Q: What chemical problem does this site on the phosphocarrier protein HPr, from a Clostridiales bacterium, pose for a binder?

A: The surface is largely helical and nonpolar, with leucines, an isoleucine and several alanines bordered by polar and positively charged residues. A binder has to cover the greasy part while accommodating its rim. All structures and outcomes here are computed predictions, not laboratory measurements.

Q: The target sequence is: MLEKRIKVRTGVGLHARPAARLVAEAAKHSCRVTVEYGGRVADAKSILQVLALGVKDGEEILVRVEGDGDAEVLEALAACLDDSAGTEGNGRCCSS

The starting binder, a 71-residue miniprotein, is: SSPPNKKAAAALAELDKEVYPLVVELAETGDKAIARRLRRLHRRFLRENPGEKGKRELVRRVLKVVEEILN

The predicted pose of the binder on its target:
């Protein structure tokens, strides 16, 4: 099990596009994935719970991954939360 | 009759399934008609599931996000 505090850098917070990306990435894996913000815990595989957190751009969330490949999954999830125009040469989060 | 928590939990799971593809389409198109459909789905949940305060609060929070998109 790994956990990491990640700053949301999408320009819009955890809104429709970043939220859908996060849920899709979490859904690819059998790991248990949760996001904590403001004393609330969301199942990262649930679009309702993720949107309901109301995370604003620049805010920190706690991402927790439990299961096999937790380090790789956590890194991929972190990439979903950072749209600061990263130069993509590898297959991290499903950005297009 | 079924316990209220189990009925509301099933309804919430169904809403989650319905909402996900609409959020994906909204993110791809920006079409506010999709956001209005999302608003309608969440309002329907609140109408049909009185008394489940925790799940209703979750749905109200999502509805607030949807209304911000429509603003």
């Amino acid at each position: 099990m790994l956990e990491k505090r990640i700053k949301v850098r999408t320009g819009v917070g955890l809104h429709a596009r970043p939220a859908a990306r996060l849920v899709a990435e979490a859904a690819k894996h059998s790991c248990r994935v949760t996001v904590e913000y403001g004393g609330r815990v969301a199942d990262a595989k649930s679009i309702l719970q993720v949107l309901a957190l109301g995370v604003k751009d620049g805010e920190e969330i706690l991402v927790r991954v439990e299961g096999d490949g937790d380090a790789e999954v956590l890194e991929a999830l972190a990439a979903c939360l950072d749209d600061s125009a990263g130069t993509e040469g590898n297959g991290r989060c499903c950005s297009s | 009759s079924s316990p209220p928590n189990k009925k509301a939990a099933a309804a919430l799971a169904e809403l989650d399934k319905e909402v996900y593809p609409l959020v994906v389409e909204l993110a791809e198109t920006g079409d506010k008609a999709i956001a209005r459909r999302l608003r309608r789905l969440h309002r329907r949940f609140l109408r049909e599931n009185p008394g489940e305060k925790g799940k209703r609060e979750l749905v109200r929070r999502v509805l607030k996000v949807v209304e911000e998109i429509l603003n």

How do they meet?

A: Mainly through the binder's first and third helices, which gather around target Ile47, Leu48, Leu51 and Ala52. Every substitution is in the binder, and target residues are identified as such. Each variant is compared with the baseline, the best design so far.

Q: Would you keep a variant with isoleucine in place of Ala27 and alanine in place of Val62?

A: Keep it; predicted binding improves, and it becomes the baseline. Ile27, on the first helix, still lies against target Ala16 and Arg17, though the backbone hydrogen bond to Arg17 goes. Ala62, on the third, retains valine's contacts with target Leu48, Leu51 and Ala52. A few contacts elsewhere disappear, but Asp16 gains hydrogen bonds to the target backbone at Ile47 and Leu48. The binder may sit more snugly, although neither substitution can be credited alone.

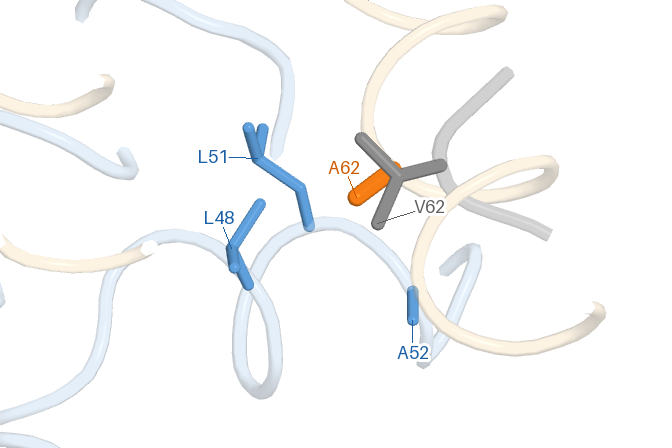
Alanine in place of Val62 beside target Leu48, Leu51 and Ala52, with the old side chain gray, the new one orange and target residues blue. Throughout, dashed lines are the polar contacts of just the one model drawn; the description keeps to bonds found in a majority of the models.

Q: What is the expected outcome of serine in place of Arg61 and valine in place of Ala62?

A: Probably diminished binding. Serine removes a positive charge near target Arg40, and valine touches the same residues as alanine, but Asp16 loses both bonds to the target backbone. Extra bulk at 62 may hold the helices slightly apart.

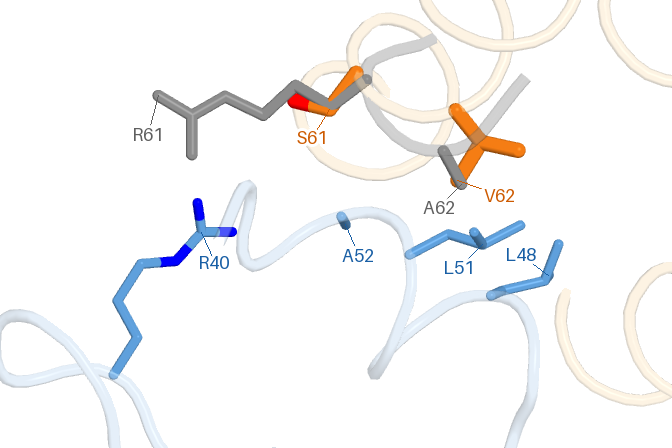
Serine at 61 and valine at 62, with target Arg40, Leu48, Leu51 and Ala52.

Q: What would you expect from threonine in place of both Val23 and Ala62?

A: Expect weaker binding. Position 23 only grazes the target either way. Thr62 keeps alanine's neighbours, yet Asp16 again loses its backbone bonds, and Leu58 leaves target Leu48. Threonine branches like valine, which suggests a similar crowding problem.

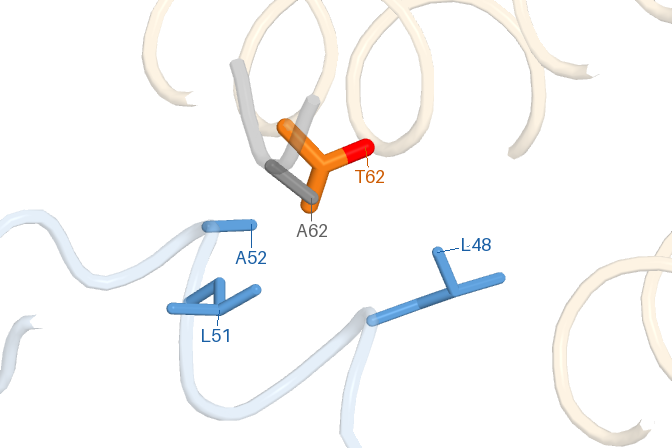
Threonine in place of Ala62, with target Leu48, Leu51 and Ala52.

Q: Does glycine in place of Ile27 impair binding?

A: Yes, predicted binding is impaired. Gly27 makes a backbone hydrogen bond to target Arg17 but has no side chain to rest on Ala16 and Arg17. Lost packing is a likely cause, and glycine also tends to loosen helices.

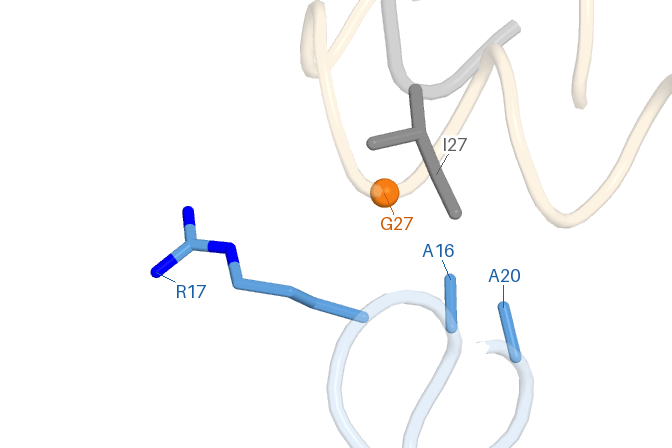
Glycine in place of Ile27, with target Ala16, Arg17 and Ala20.

Q: Do arginine in place of Tyr20, phenylalanine in place of Leu58 and glutamate in place of Leu63 compromise recognition?

A: Yes, severely, with no reliable bound arrangement predicted. In the baseline, Tyr20 covers target Ala20, Val23 and Ile47, Leu58 meets target Leu48, Gln49 and Ala52, and Leu63 brushes target Leu48. Two new charges and a bulkier ring could each disrupt this mostly nonpolar fit.

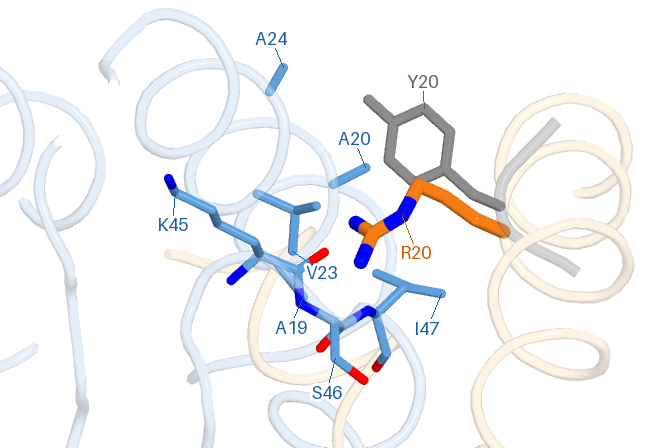
Arginine in place of Tyr20, overlaid on the earlier pose near target Ala20, Val23 and Ile47.

Q: Would you keep or drop asparagine in place of Arg61?

A: Either way; predicted binding hardly shifts, so the baseline stands. Asparagine still touches target Ala52 and removes the like charge near target Arg40. That repulsion apparently costs little.

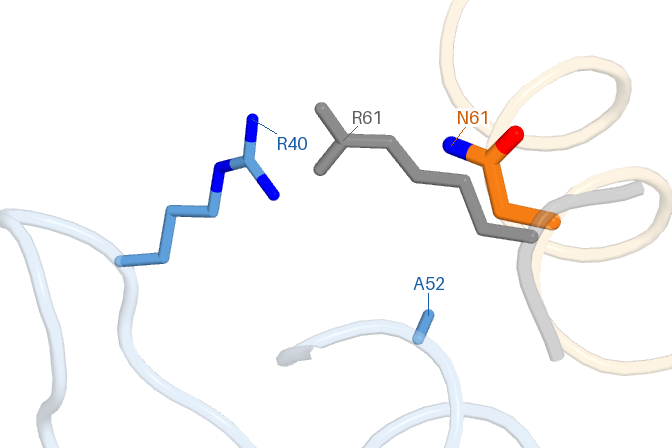
Asparagine in place of Arg61, with target Arg40 and Ala52.

Q: What is the expected outcome of methionine in place of Leu12 and lysine in place of Asp16?

A: Probably greatly diminished binding, and the model cannot place the binder with confidence. Leu12 only skims target Leu48, whereas Asp16 hydrogen-bonds to target Ser46 and the backbone of Ile47 and Leu48. A carboxylate suits the exposed backbone NH groups at the start of a helix. Lysine cannot accept those bonds, making it the likelier culprit.

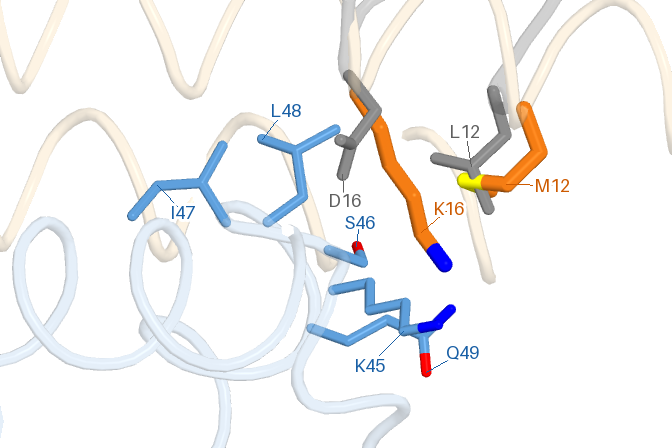
Lysine at 16 and methionine at 12, overlaid on the earlier pose near target Ser46, Ile47 and Leu48.

Q: What would you expect from proline in place of Ser2, arginine in place of Glu14 and phenylalanine in place of Tyr20?

A: Expect stronger binding, and all three carry forward. Positions 2 and 14 make no lasting target contact. Phe20 gives up tyrosine's hydrogen bond to the backbone of target Ala20, keeps the packing on Ala20, Val23 and Ile47, and adds Ala24. A plain ring plausibly suits this nonpolar patch, though the other substitutions may contribute indirectly.

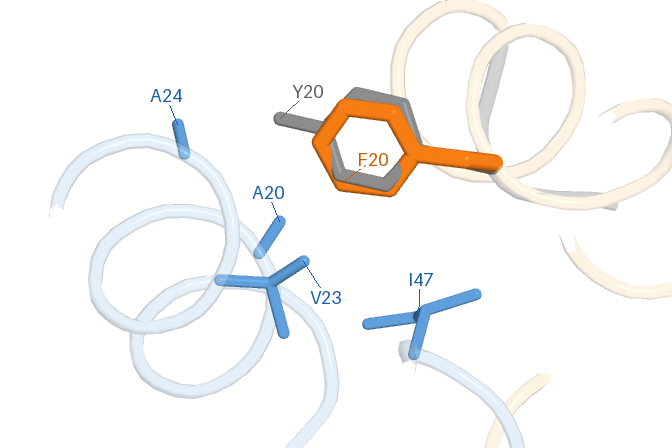
Phenylalanine in place of Tyr20, with target Ala20, Val23, Ala24 and Ile47.

Q: Does serine in place of Ile69 impair binding?

A: No, it improves predicted binding and joins the baseline. Isoleucine, late in the third helix, simply leans on target Ala16. Serine keeps that contact, adds target His15 and hydrogen-bonds to the Ala16 backbone. A small polar group seems to match this rim better.

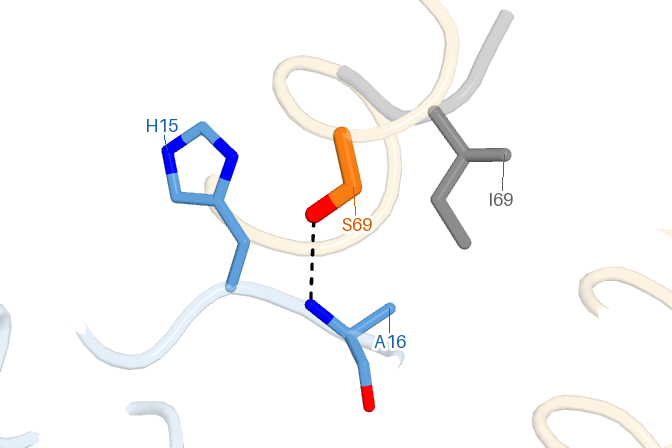
Serine in place of Ile69, with target His15 and Ala16.

Q: Does tyrosine in place of Val66 compromise recognition?

A: Yes, predicted recognition suffers badly. Valine makes only glancing contact with target Leu51, and tyrosine makes no consistent contact. That hardly explains so large a loss; the ring might disturb the binder's own helix packing.

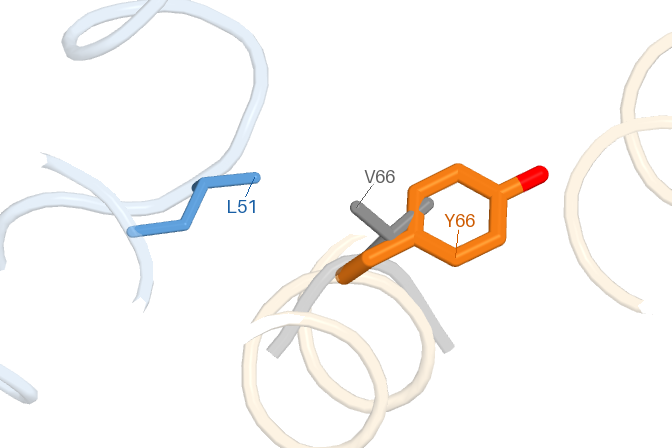
Tyrosine in place of Val66, with target Leu51.

Q: Would you keep tyrosine in place of Phe20, valine in place of Ile27 and aspartate in place of Glu68?

A: Either way; predicted binding is about the same, and the baseline stays. Tyr20 holds target Val23 and Ile47 but loses Ala20 and Ala24. Val27 preserves isoleucine's contacts, and position 68 remains marginal to target His15. Since tyrosine is tolerated here, phenylalanine's advantage is uncertain.

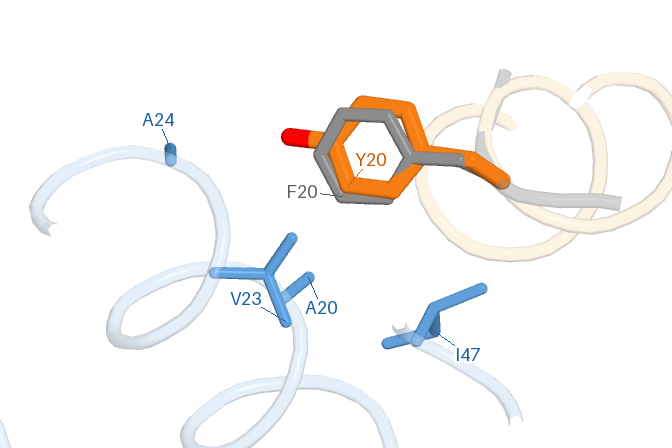
Tyrosine in place of Phe20, with target Ala20, Val23, Ala24 and Ile47.

Q: What is the expected outcome of methionine in place of Asp16?

A: Probably far weaker binding, with no dependable pose. Methionine cannot reproduce aspartate's hydrogen bonds to target Ser46 and the Ile47 and Leu48 backbone. As the only substitution, it points to Asp16 as an anchor, even with so much nonpolar surface nearby.

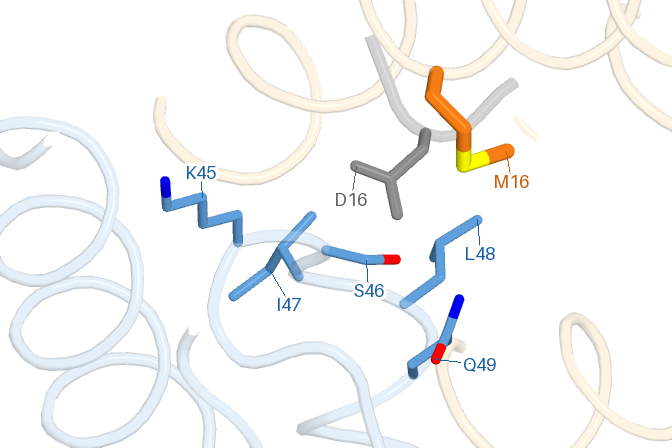
Methionine in place of Asp16, with target Ser46, Ile47 and Leu48.

Q: What would you expect from methionine in place of Val19, leucine in place of Phe20 and tryptophan in place of Arg61?

A: Expect much weaker binding. Met19 still meets target Ile47 and Leu48, and Trp61 still meets target Ala52, but Leu20 misses target Ala20 and Ala24. Asp16 also loses its bond to target Leu48, and Ala62 parts from target Ala52. The altered shapes may unseat the helices, with no single cause isolated.

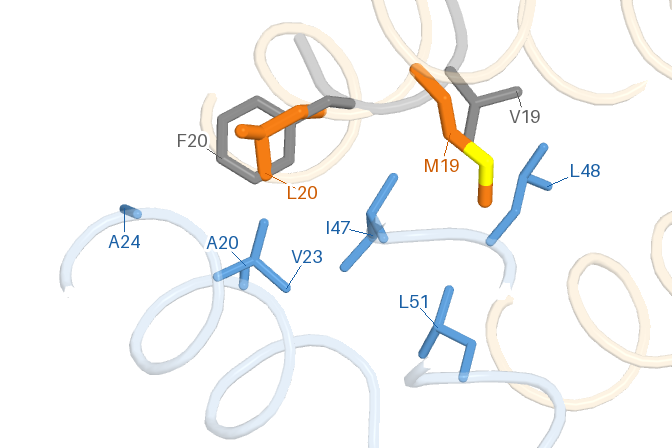
Methionine at 19 and leucine at 20, with target Ala20, Val23, Ala24, Ile47, Leu48 and Leu51.

Q: Does glutamate in place of Phe20 impair binding?

A: Yes, predicted binding falls sharply. Glutamate abandons target Ala20, Val23 and Ala24 and hydrogen-bonds to target Ser46, while Asp16 loses that partner. It appears both to uncover the nonpolar patch and to compete with the anchor.

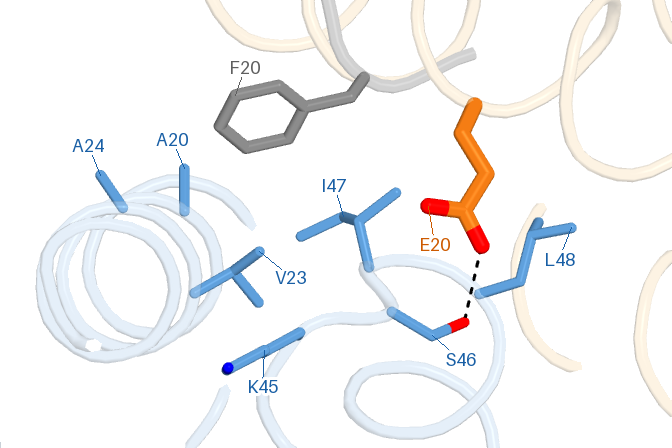
Glutamate in place of Phe20, with target Ala20, Val23, Ala24, Ser46, Ile47 and Leu48.

Q: Do glutamine in place of Leu15 and phenylalanine in place of Ile27 compromise recognition?

A: Yes, predicted recognition is weaker. Both keep their predecessors' contacts, though Ala62 slips off target Ala52. The contacts explain little; polar glutamine may be a poorer partner for target Leu48, or the ring may fit awkwardly.

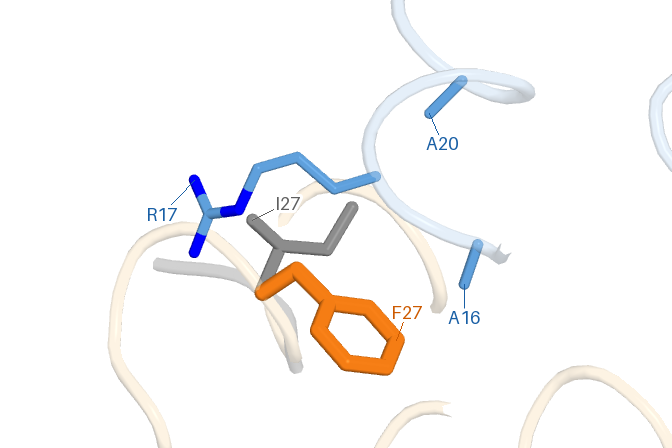
Phenylalanine in place of Ile27, with target Ala16, Arg17 and Ala20.

Q: Would you keep or drop methionine in place of Arg61?

A: Either way; predicted binding barely moves, and arginine stays. Methionine still touches target Ala52, shedding both a hydrogen bond to its backbone and the repulsion with target Arg40. As with asparagine, the position seems permissive.

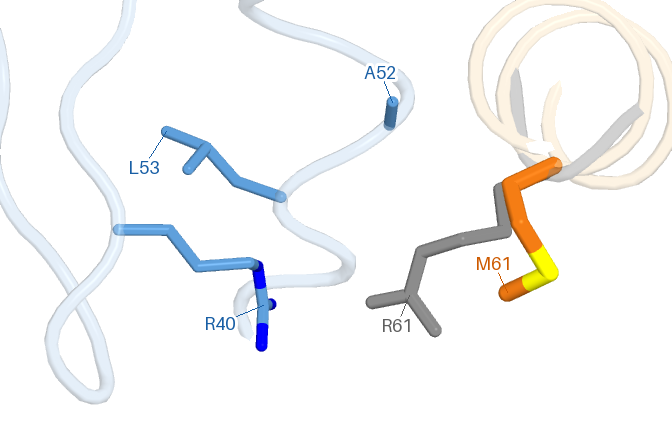
Methionine in place of Arg61, with target Arg40, Ala52 and Leu53.

Q: What is the expected outcome of valine in place of Leu15, histidine in place of Ile27 and asparagine in place of Arg61?

A: Probably much diminished binding. Val15 still reaches target Leu48, but Leu58 no longer does, and His27 loses both packing and the backbone bond at target Arg17. Asn61 keeps its contact with target Ala52 and made little difference alone earlier, so suspicion falls on the other two.

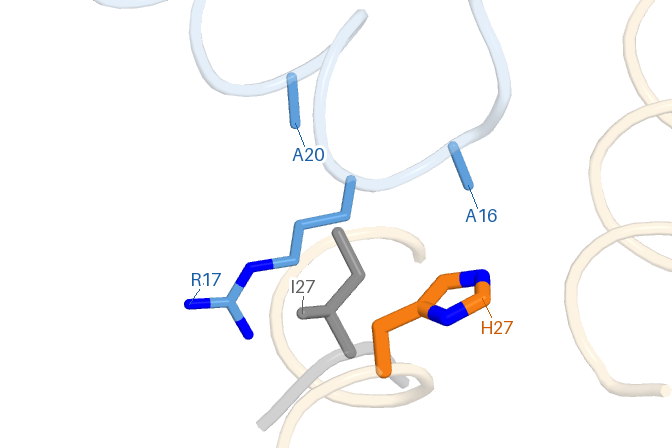
Histidine in place of Ile27, with target Ala16, Arg17 and Ala20.

Q: What would you expect from tryptophan in place of Asp16, glutamate in place of Val65 and leucine in place of Val66?

A: Expect far weaker binding, without a trustworthy pose. Tryptophan removes the carboxylate anchor, glutamate puts a charge where Val65 rests on target His15 and Leu51, and leucine enlarges a residue at the edge of target Leu51. Losing Asp16 could be enough, judging by methionine there.

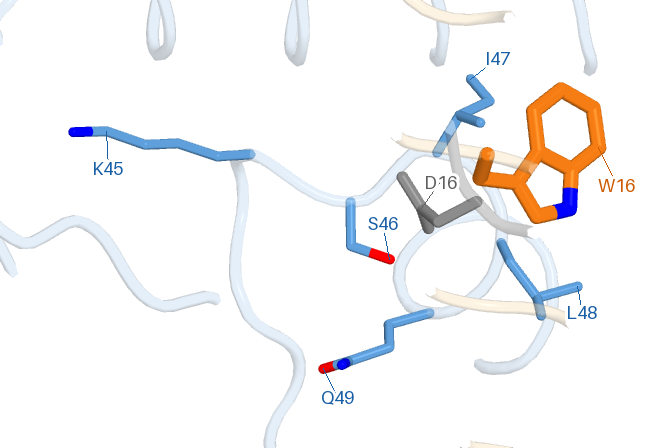
Tryptophan in place of Asp16, with target Ser46, Ile47 and Leu48.

Q: Do glycine in place of Ile27 and valine in place of Ala62 impair binding?

A: Yes, predicted binding is impaired. Gly27 scarcely reaches target Ala16 and Arg17. Val62 keeps alanine's neighbours, but Asp16 loses its bond to target Leu48, Val65 leaves target Leu51, and Ser69 leaves target His15. This fits crowding at 62, although glycine alone was already unfavorable.

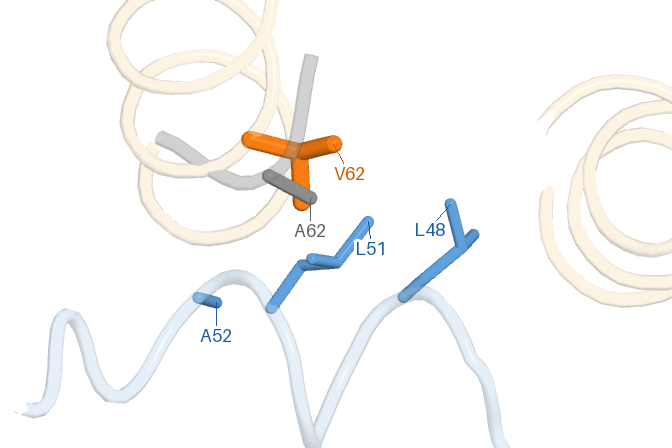
Valine in place of Ala62, with target Leu48, Leu51 and Ala52.

Q: Which design comes out best overall?

A: The one carrying Pro2, Arg14, Phe20, Ile27, Ala62 and Ser69. It is predicted to bind far better than the start, with a confidently modelled interface.

Its sequence is: SPPPNKKAAAALARLDKEVFPLVVELIETGDKAIARRLRRLHRRFLRENPGEKGKRELVRRALKVVEESLN

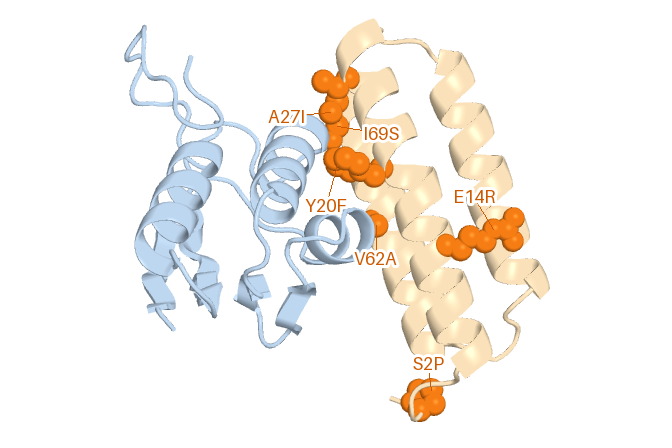
The whole final complex, with the target pale blue, the binder pale orange and side chains that differ from the start as orange spheres.

Q: What does this target want from a binder?

A: The predictions favor aspartate at 16, bonded to target Ser46 and the backbone just beyond it. Around that anchor, nonpolar Leu15, Val19, Leu58 and Val65 cover target Ile47, Leu48 and Leu51, though none is varied alone. They favor an aromatic ring at 20, a branched aliphatic side chain at 27 against target Ala16 and Arg17, and serine at 69 by target His15 and Ala16. Alanine looks preferable at 62, on evidence from combined substitutions, while 61 accepts arginine, asparagine or methionine. They argue against replacing Asp16, or placing a charge at 20, glycine at 27, a branched residue at 62 or tyrosine at 66.